The target is endoribonuclease YbeY.

Target sequence: MQAIPSSGEPNRQGDVSILLTDDATIARLNADHRGKSGPTNVLSFPAHESAQDWLGDIAIAHGVVMREADERSIAPRDHLIHLLIHGFLHLHGYDHIDDEDAERMEAIERRALARLDIADPYAVGGRMND

Starting nanobody, numbered sequentially along the chain: QVQLQESGGGLVQAGGSLRLSCAASGSTFNIWYMGWYRQAPGKQRELVAVIRFVGPYYADSVKGRFTISRDNAKNTVYLQMDSLRPEDTAVYYCNALAVNERLEDYWGQGTQVTVSS

This is the structural model for those sequences.
């Protein structure tokens, strides 16, 4: 879990749990924990910083990943990896609330993906929702 | 806003058991995690156990001895502490992590657990 080092920030390590689930389950998590309706592609739940051995949890909806990959004509594997990196950045305290934060986060994602020979997911524009 | 009230601390001999309770009140939806942290004198606060949507998480130092559970009807989280050791002596704090625009922590006032040898 150290494939995404970022210049100038702490590299907190810890356990991460990943739940790969369906649309219905992630929609319930989205409603219960975010107050939003419907499925989403990824949800990230950072642990408190005092949880020294646990970083947080990520949920990813398989169905959303597959539909988005098909719609964008990208490999589902590449899309999943991007969503995992995105979720890991959220667990490290990154966000994309404003344009400056979004550009910082996206730059890190592009660099990590490039090391894995995965094309820039932001070449056509658009922000991830969270 | 979430308010947390702990109970169940006290003095117990090594090998004994205690059960901590944390009742949550107020605006309790959007709570991601509820759990227990502890702080011994001269040490940093550390995670003990947490209830998560993927199942409970335990610090290595308490696995097999402590059990976290929730009563959703009462918005109460319990920590059953068995086979207590002197090194478990600490103030135990209930914690809730919730999102209300931003990630926010809510903490109880703490309950003392003292394990005598």
């Amino acid at each position: 879990m150290q494939a995404i080092p970022s210049s100038g920030e702490p590299n907190r390590q810890g356990d991460v749990s990943i739940l790969l689930t369906d649309d219905a389950t992630i929609a319930r998590l989205n409603a219960d924990h975010r107050g939003k309706s419907g499925p989403t592609n990824v949800l990230s739940f950072p642990a408190h910083e005092s949880a020294q051995d646990w970083l947080g949890d990520i949920a990813i909806a398989h169905g959303v990943v597959m539909r988005e990959a098909d719609e964008r004509s990208i490999a589902p594997r590449d899309h999943l990896i991007h969503l995992l990196i995105h979720g890991f950045l959220h667990l490290h305290g990154y966000d994309h609330i404003d344009d400056e934060d979004a550009e910082r986060m996206e730059a890190i994602e592009r660099r990590a993906l490039a090391r894995l020979d995965i094309a820039d997911p932001y070449a056509v524009g658009g922000r991830m929702n969270d | 806003q979430v308010q947390l009230q702990e109970s169940g601390g006290g003095l117990v001999q090594a090998g004994g058991s205690l059960r901590l309770s944390c009742a949550a009140s107020g605006s309790t939806f959007n709570i991601w995690y509820m759990g227990w942290y502890r702080q011994a004198p001269g040490k940093q606060r550390e995670l003990v156990a947490v209830i998560r949507f993927v199942g409970p998480y335990y610090a290595d130092s308490v696995k097999g001895r402590f059990t976290i559970s929730r009563d959703n009807a009462k918005n109460t989280v319990y920590l059953q502490m068995d086979s207590l050791r002197p090194e478990d002596t600490a103030v135990y704090y209930c914690n809730a992590l919730a999102v209300n625009e931003r990630l926010e922590d809510y903490w109880g006032q703490g309950t003392q657990v003292t394990v005598s040898s």

All structures and binding outcomes here are computed predictions, not measurements.

## Positions 57 and 102

Q: Is there any binding benefit from Y to G at position 57, together with R to N at position 102?

A: None, the pair is a predicted liability. In the binder's CDR2, Y57 lies against target D15 and W54 and hydrogen-bonds to D15 and the D53 backbone. Glycine keeps none of this. Position 102 has no stable contact before or after, so the missing tyrosine is the likelier cause.

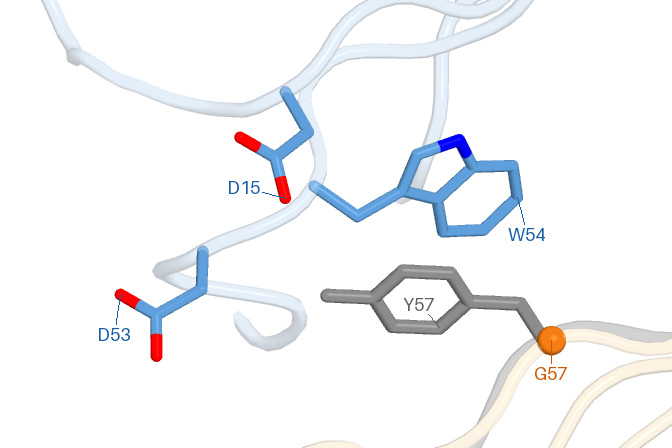
Y to G at position 57 near target D15, D53 and W54, with the old side chain gray, the new orange and target residues blue. Dashes in these pictures mark polar contacts in a single prediction; some don't hold up in repeat predictions, and the text doesn't count them.

## Positions 53 and 103

Q: Do F to H at position 53 and L to V at position 103 damage the interface?

A: Yes, predicted binding suffers. Binder F53 nestles among target L19, L29, F45, D57 and A59, while histidine retains only L29. This largely greasy patch probably prefers a nonpolar ring. In CDR3, V103 gains firmer contact with target P46, but binder D105 loses its hydrogen bond to target H48.

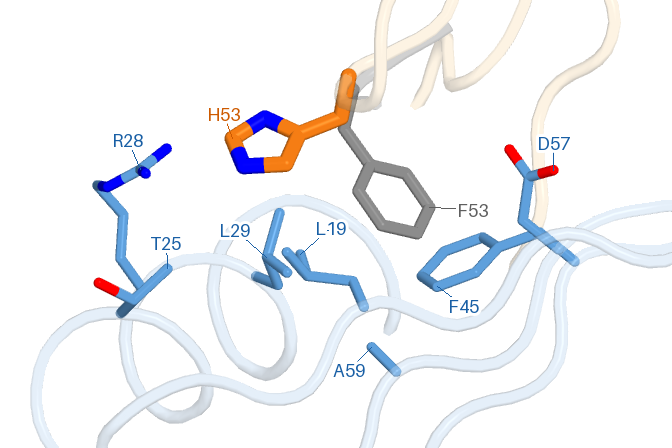
F to H at position 53, with target L19, L29, F45, D57 and A59.

## Positions 33 and 57

Q: Does Y to L at position 33, with Y to R at position 57, help or hurt?

A: It hurts, by prediction. In CDR1, Y33 touches target F45, W54 and D57, hydrogen-bonding to D57 and the F45 backbone. Leucine has no hydroxyl and reaches only W54. Binder R57 forms salt bridges with target D15 and D53, so the cost plausibly lies at position 33, though this mutant cannot separate the changes.

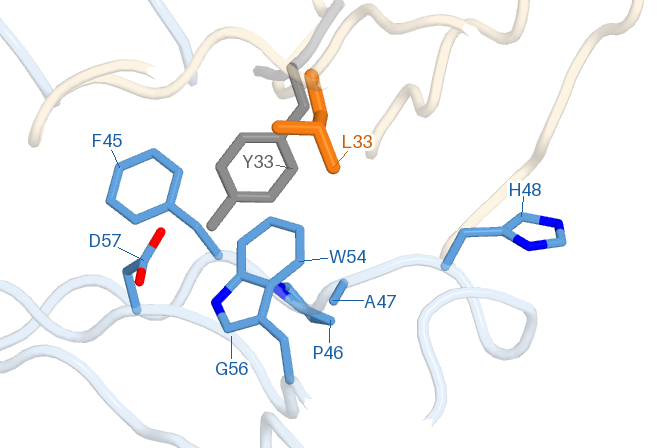
Y to L at position 33, with target F45, P46, W54 and D57.

## Positions 31 and 105

Q: Compared with the running best, does binding improve with I to L at position 31 and D to E at position 105?

A: No, modelled binding declines. Binder L31 keeps the backbone hydrogen bond to target H33, and the longer E105 still bonds to target H48. Elsewhere, binder Y57 loses its hydrogen bond to target D15, but contacts at the changed positions do not explain the decline.

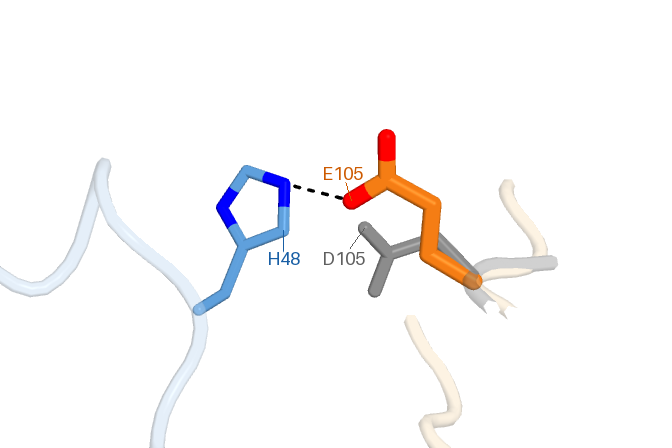
D to E at position 105, beside target H48.

## Position 52

Q: Any binding benefit from R to K at position 52?

A: None, it is a computed liability. Like arginine, lysine hydrogen-bonds to target S17, touches W54 and pairs with the charge of D57. However, binder Y33 loses its hydrogen bond to target D57, and binder F53 loses touch with target A59. Arginine's broad, flat tip may organize its neighbours in a way that charge alone cannot.

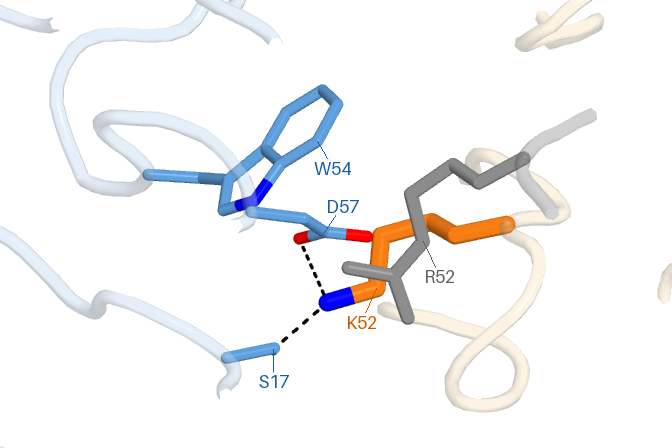
R to K at position 52, with target S17, W54 and D57.

## Position 50

Q: Can you tell whether V to I at position 50 damages the interface?

A: Yes, predicted binding suffers badly. Binder V50 rests against target W54, and with isoleucine the nanobody cannot be placed reliably on the target. Space beside the tryptophan may be too tight for an extra carbon, although there are no dependable new contacts to confirm that.

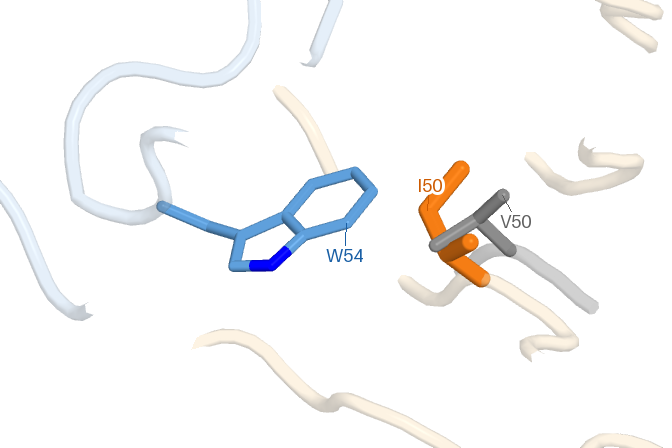
V to I at position 50, beside target W54.

## Positions 50 and 54

Q: Does V to I at position 50 help or hurt when joined by V to N at position 54?

A: It hurts predicted binding, though less than isoleucine alone. Binder I50 now sits against target W54, and binder N54 replaces valine's packing against target S17 with a hydrogen bond. Meanwhile, binder R52 and Y57 lose their hydrogen bonds to target S17 and D15, and binder W107 parts from target H48. Those losses may outweigh the new bond.

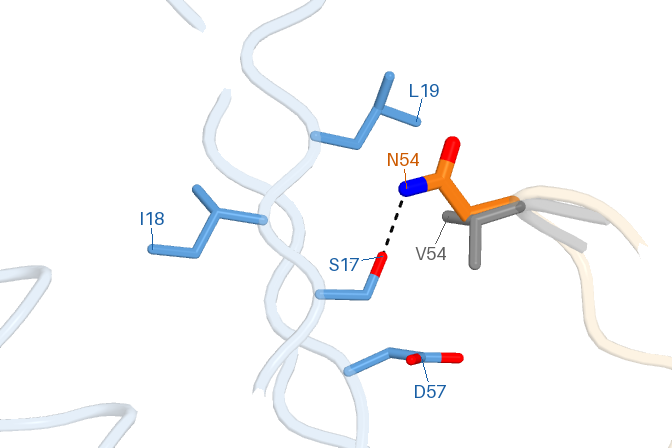
V to N at position 54, with target S17, I18, L19 and D57.

## Positions 33 and 52

Q: Does the mutant with Y to H at position 33 and R to I at position 52 improve on the running best?

A: No, computed binding declines steeply, and no trustworthy arrangement of the complex emerges. Both original residues engage target D57, tyrosine through a hydrogen bond and arginine through a salt bridge. Histidine is shorter and isoleucine is uncharged, so the pair probably leaves that aspartate poorly satisfied.

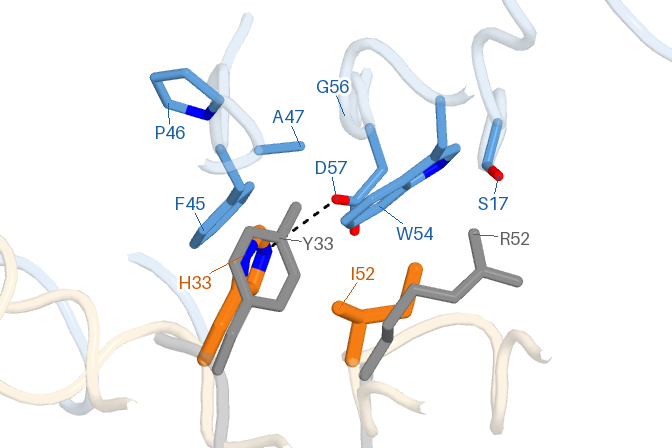
Y to H at position 33 and R to I at position 52, with target S17, F45, W54 and D57.

## Positions 32 and 33

Q: Is anything gained from W to Y at position 32 plus Y to L at position 33?

A: Nothing, the combination is expected to weaken binding. Binder Y32 keeps tryptophan's contacts with target H33, F45 and P46, drops R34, and hydrogen-bonds to the backbone of P46 instead of H33. Binder L33 again touches only target W54, which looks like the more serious loss.

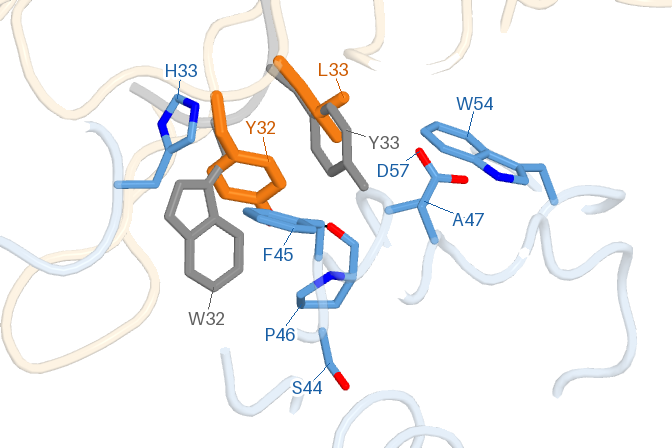
W to Y at position 32 and Y to L at position 33, with target H33, F45, P46, W54 and D57.

## Position 33

Q: Does Y to L at position 33 damage the interface on its own?

A: Yes, modelled binding suffers greatly, with no reliable placement of the binder. Losing tyrosine's ring and its hydrogen bonds to target F45 and D57 is the probable reason. Why the paired mutants containing this leucine fare less badly is unclear from the contacts.

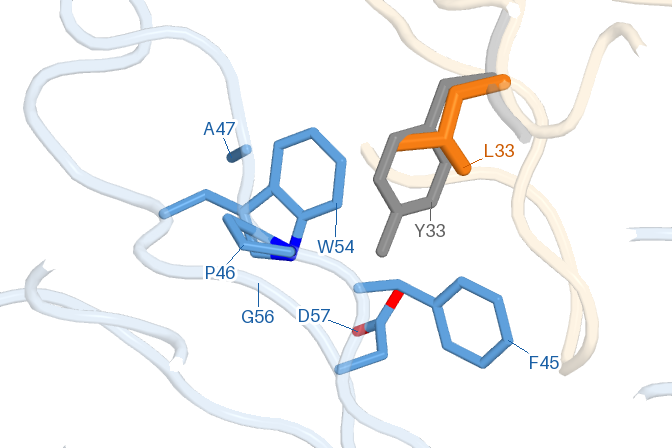
Y to L at position 33, laid onto the earlier design's pose, with target F45, W54 and D57.

## Position 31

Q: Does I to V at position 31 help or hurt?

A: It helps predicted binding, and this mutant replaces the starting design as the running best. Binder I31 makes a backbone hydrogen bond to target H33, whereas the smaller valine only grazes that residue. The contacts do not account for the gain.

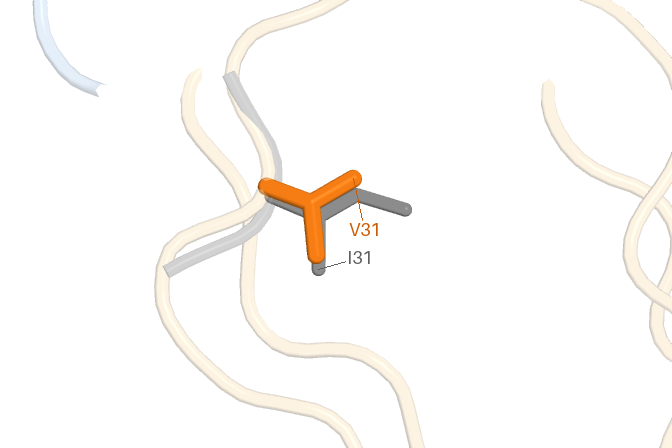
I to V at position 31, with no target residue close enough to be drawn.

## Positions 32 and 97

Q: Against the running best, is binding improved by W to Y at position 32 and L to M at position 97?

A: Yes, computed binding improves, and both changes are carried forward alongside V31. Binder Y32 still lies against target H33, F45 and P46, with its hydrogen bond moved from the H33 backbone to that of P46. Flexible M97 preserves leucine's contact with target H48.

Around them, binder Y33 and L103 gain contact with target P46, and binder Y37 with target A51. The surfaces seem to settle together more closely, though neither change can take sole credit.

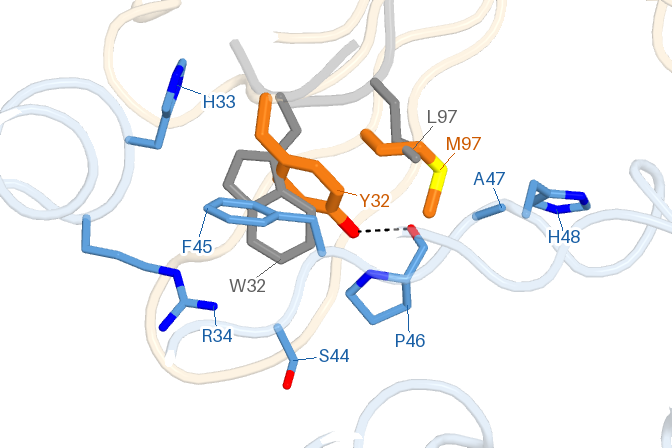
W to Y at position 32 and L to M at position 97, with target H33, F45, P46 and H48.

## Valine at position 102

Q: Any binding benefit from R to V at position 102?

A: None, it is a predicted liability. Although it has no stable contact in the starting design, binder R102 in the running best forms a salt bridge with target D95 and leans on I97. Valine holds neither, presumably for lack of reach and charge, and new packing elsewhere does not compensate.

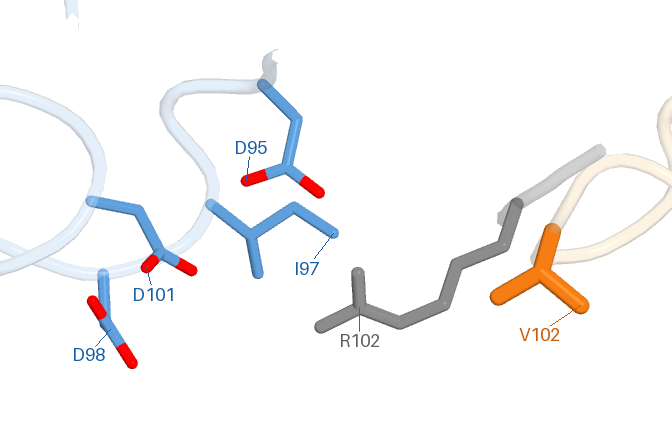
R to V at position 102, with target D95, I97, D98 and D101.

## Glutamine at position 102

Q: Would R to Q at position 102 damage the interface?

A: Yes, binding is expected to suffer severely, and the complex has no dependable geometry. Glutamine is long and polar but cannot replace the salt bridge to target D95. Lost charge near this acidic stretch fits both glutamine and valine, without explaining why glutamine fares worse.

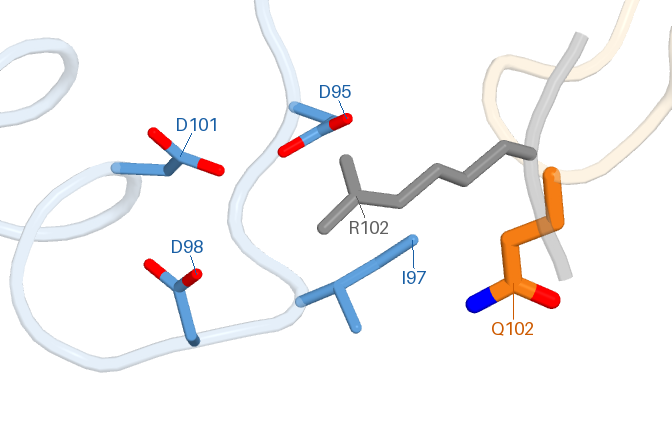
R to Q at position 102, laid onto the earlier design's pose, with target D95, I97, D98 and D101.

## Isoleucine at position 33

Q: Does Y to I at position 33 help or hurt?

A: It hurts modelled binding a great deal. Binder Y33 now touches target F45, P46, A47 and W54, with hydrogen bonds to the F45 backbone and to both backbone and side chain of D57. Isoleucine keeps only the packing against F45, and binder Y32 and D105 lose their packing against target P46 and H48, respectively. Hydrophobic bulk alone appears insufficient here.

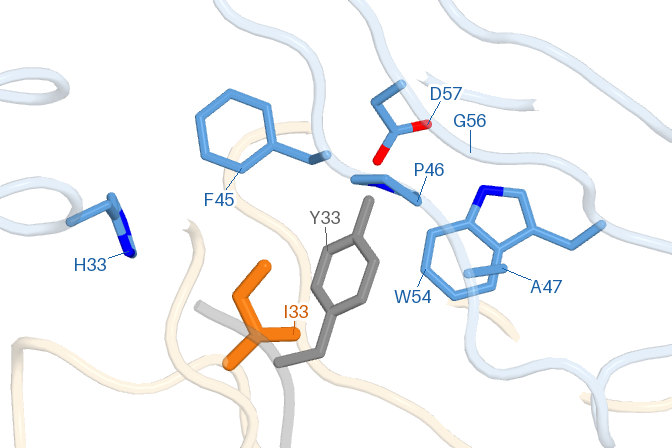
Y to I at position 33, with target F45, P46, A47, W54 and D57.

## Tyrosine at 50, lysine at 54

Q: Does the mutant with V to Y at position 50 and V to K at position 54 bind better than the running best?

A: No, predicted binding falls sharply. Binder Y50 still meets target W54, while position 54 goes from brushing target D57 to brushing S17. The whole binder shifts, breaking its R52 salt bridge to target D57 and separating its Y33 and Y37 from target P46 and A51. Crowding at position 50 would fit the isoleucine result too, though lysine may contribute.

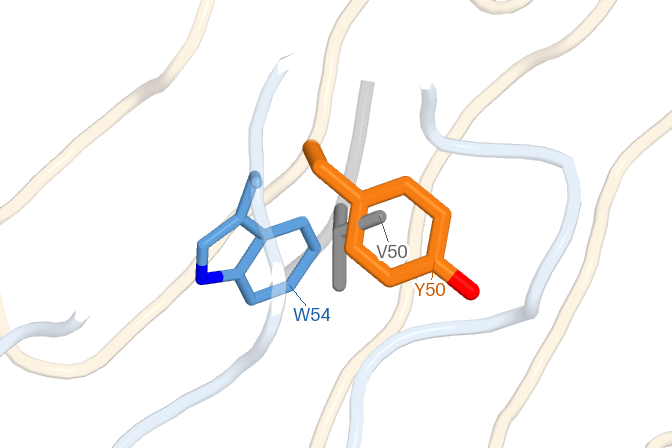
V to Y at position 50, beside target W54.

## Position 57

Q: Is there any binding benefit from Y to R at position 57 by itself?

A: Yes, a predicted benefit, and the change is kept. In the running best, binder Y57 contacts only target W54. Arginine preserves that contact, lies along target D15 and forms salt bridges with D15 and D53, so complementary charge probably drives the gain. The binder's framework R45 and L47 also pick up contacts with target S50 and W54. In hindsight, the leucine at position 33 probably masked this benefit in the earlier pairing.

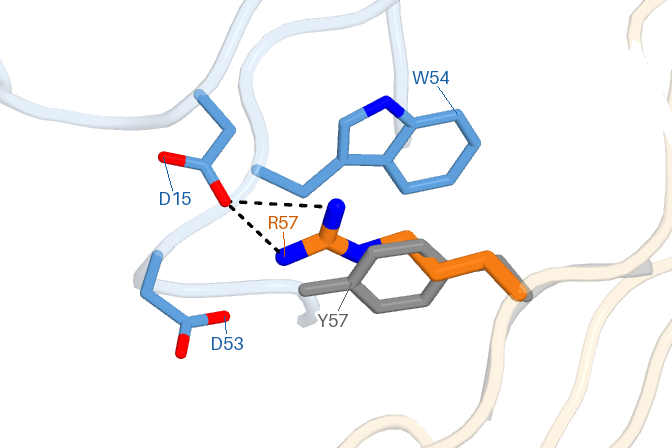
Y to R at position 57, with target D15, D53 and W54.

## The resulting design

The overall best carries I to V at position 31, W to Y at position 32, Y to R at position 57 and L to M at position 97. It is predicted to bind far better than the starting design, with a confidently modelled interface.

Final sequence: QVQLQESGGGLVQAGGSLRLSCAASGSTFNVYYMGWYRQAPGKQRELVAVIRFVGPRYADSVKGRFTISRDNAKNTVYLQMDSLRPEDTAVYYCNAMAVNERLEDYWGQGTQVTVSS

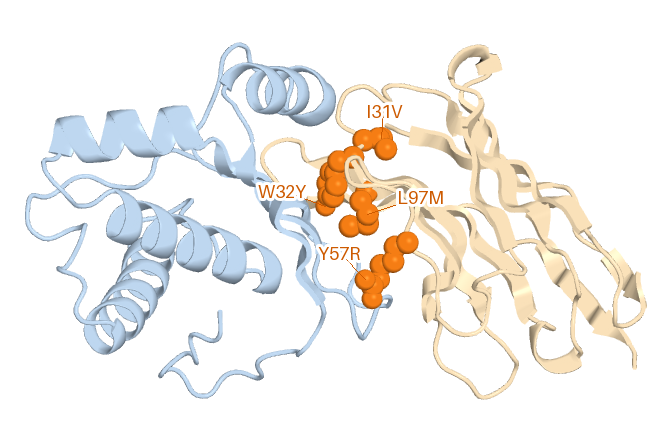
The whole final complex, with the target pale blue, the binder pale orange and side chains that differ from the start as orange spheres.

## What YbeY wants from a binder

The predictions favor a core built around target F45, W54 and D57. On the binder, that means tyrosine at 33 for its ring and hydrogen bonds, arginine at 52 for the salt bridge, and a compact valine at 50. Phenylalanine at 53 covers the adjoining nonpolar patch of target L19, L29 and A59.

Around this core, they favor arginine at 57, facing target D15 and D53, and at 102, near target D95 and I97, although only its I97 contact persists in the final model. Valine is preferred at 31. Tyrosine at 32 and methionine at 97 are favored as a pair, against target P46 and H48, with binder D105 and W107 also holding that histidine.

The predictions argue against aliphatic replacements at 33, larger residues at 50, lysine at 52 and neutral replacements at 102. Histidine at 53 and glycine at 57 also look unfavorable, though each appears only alongside another change.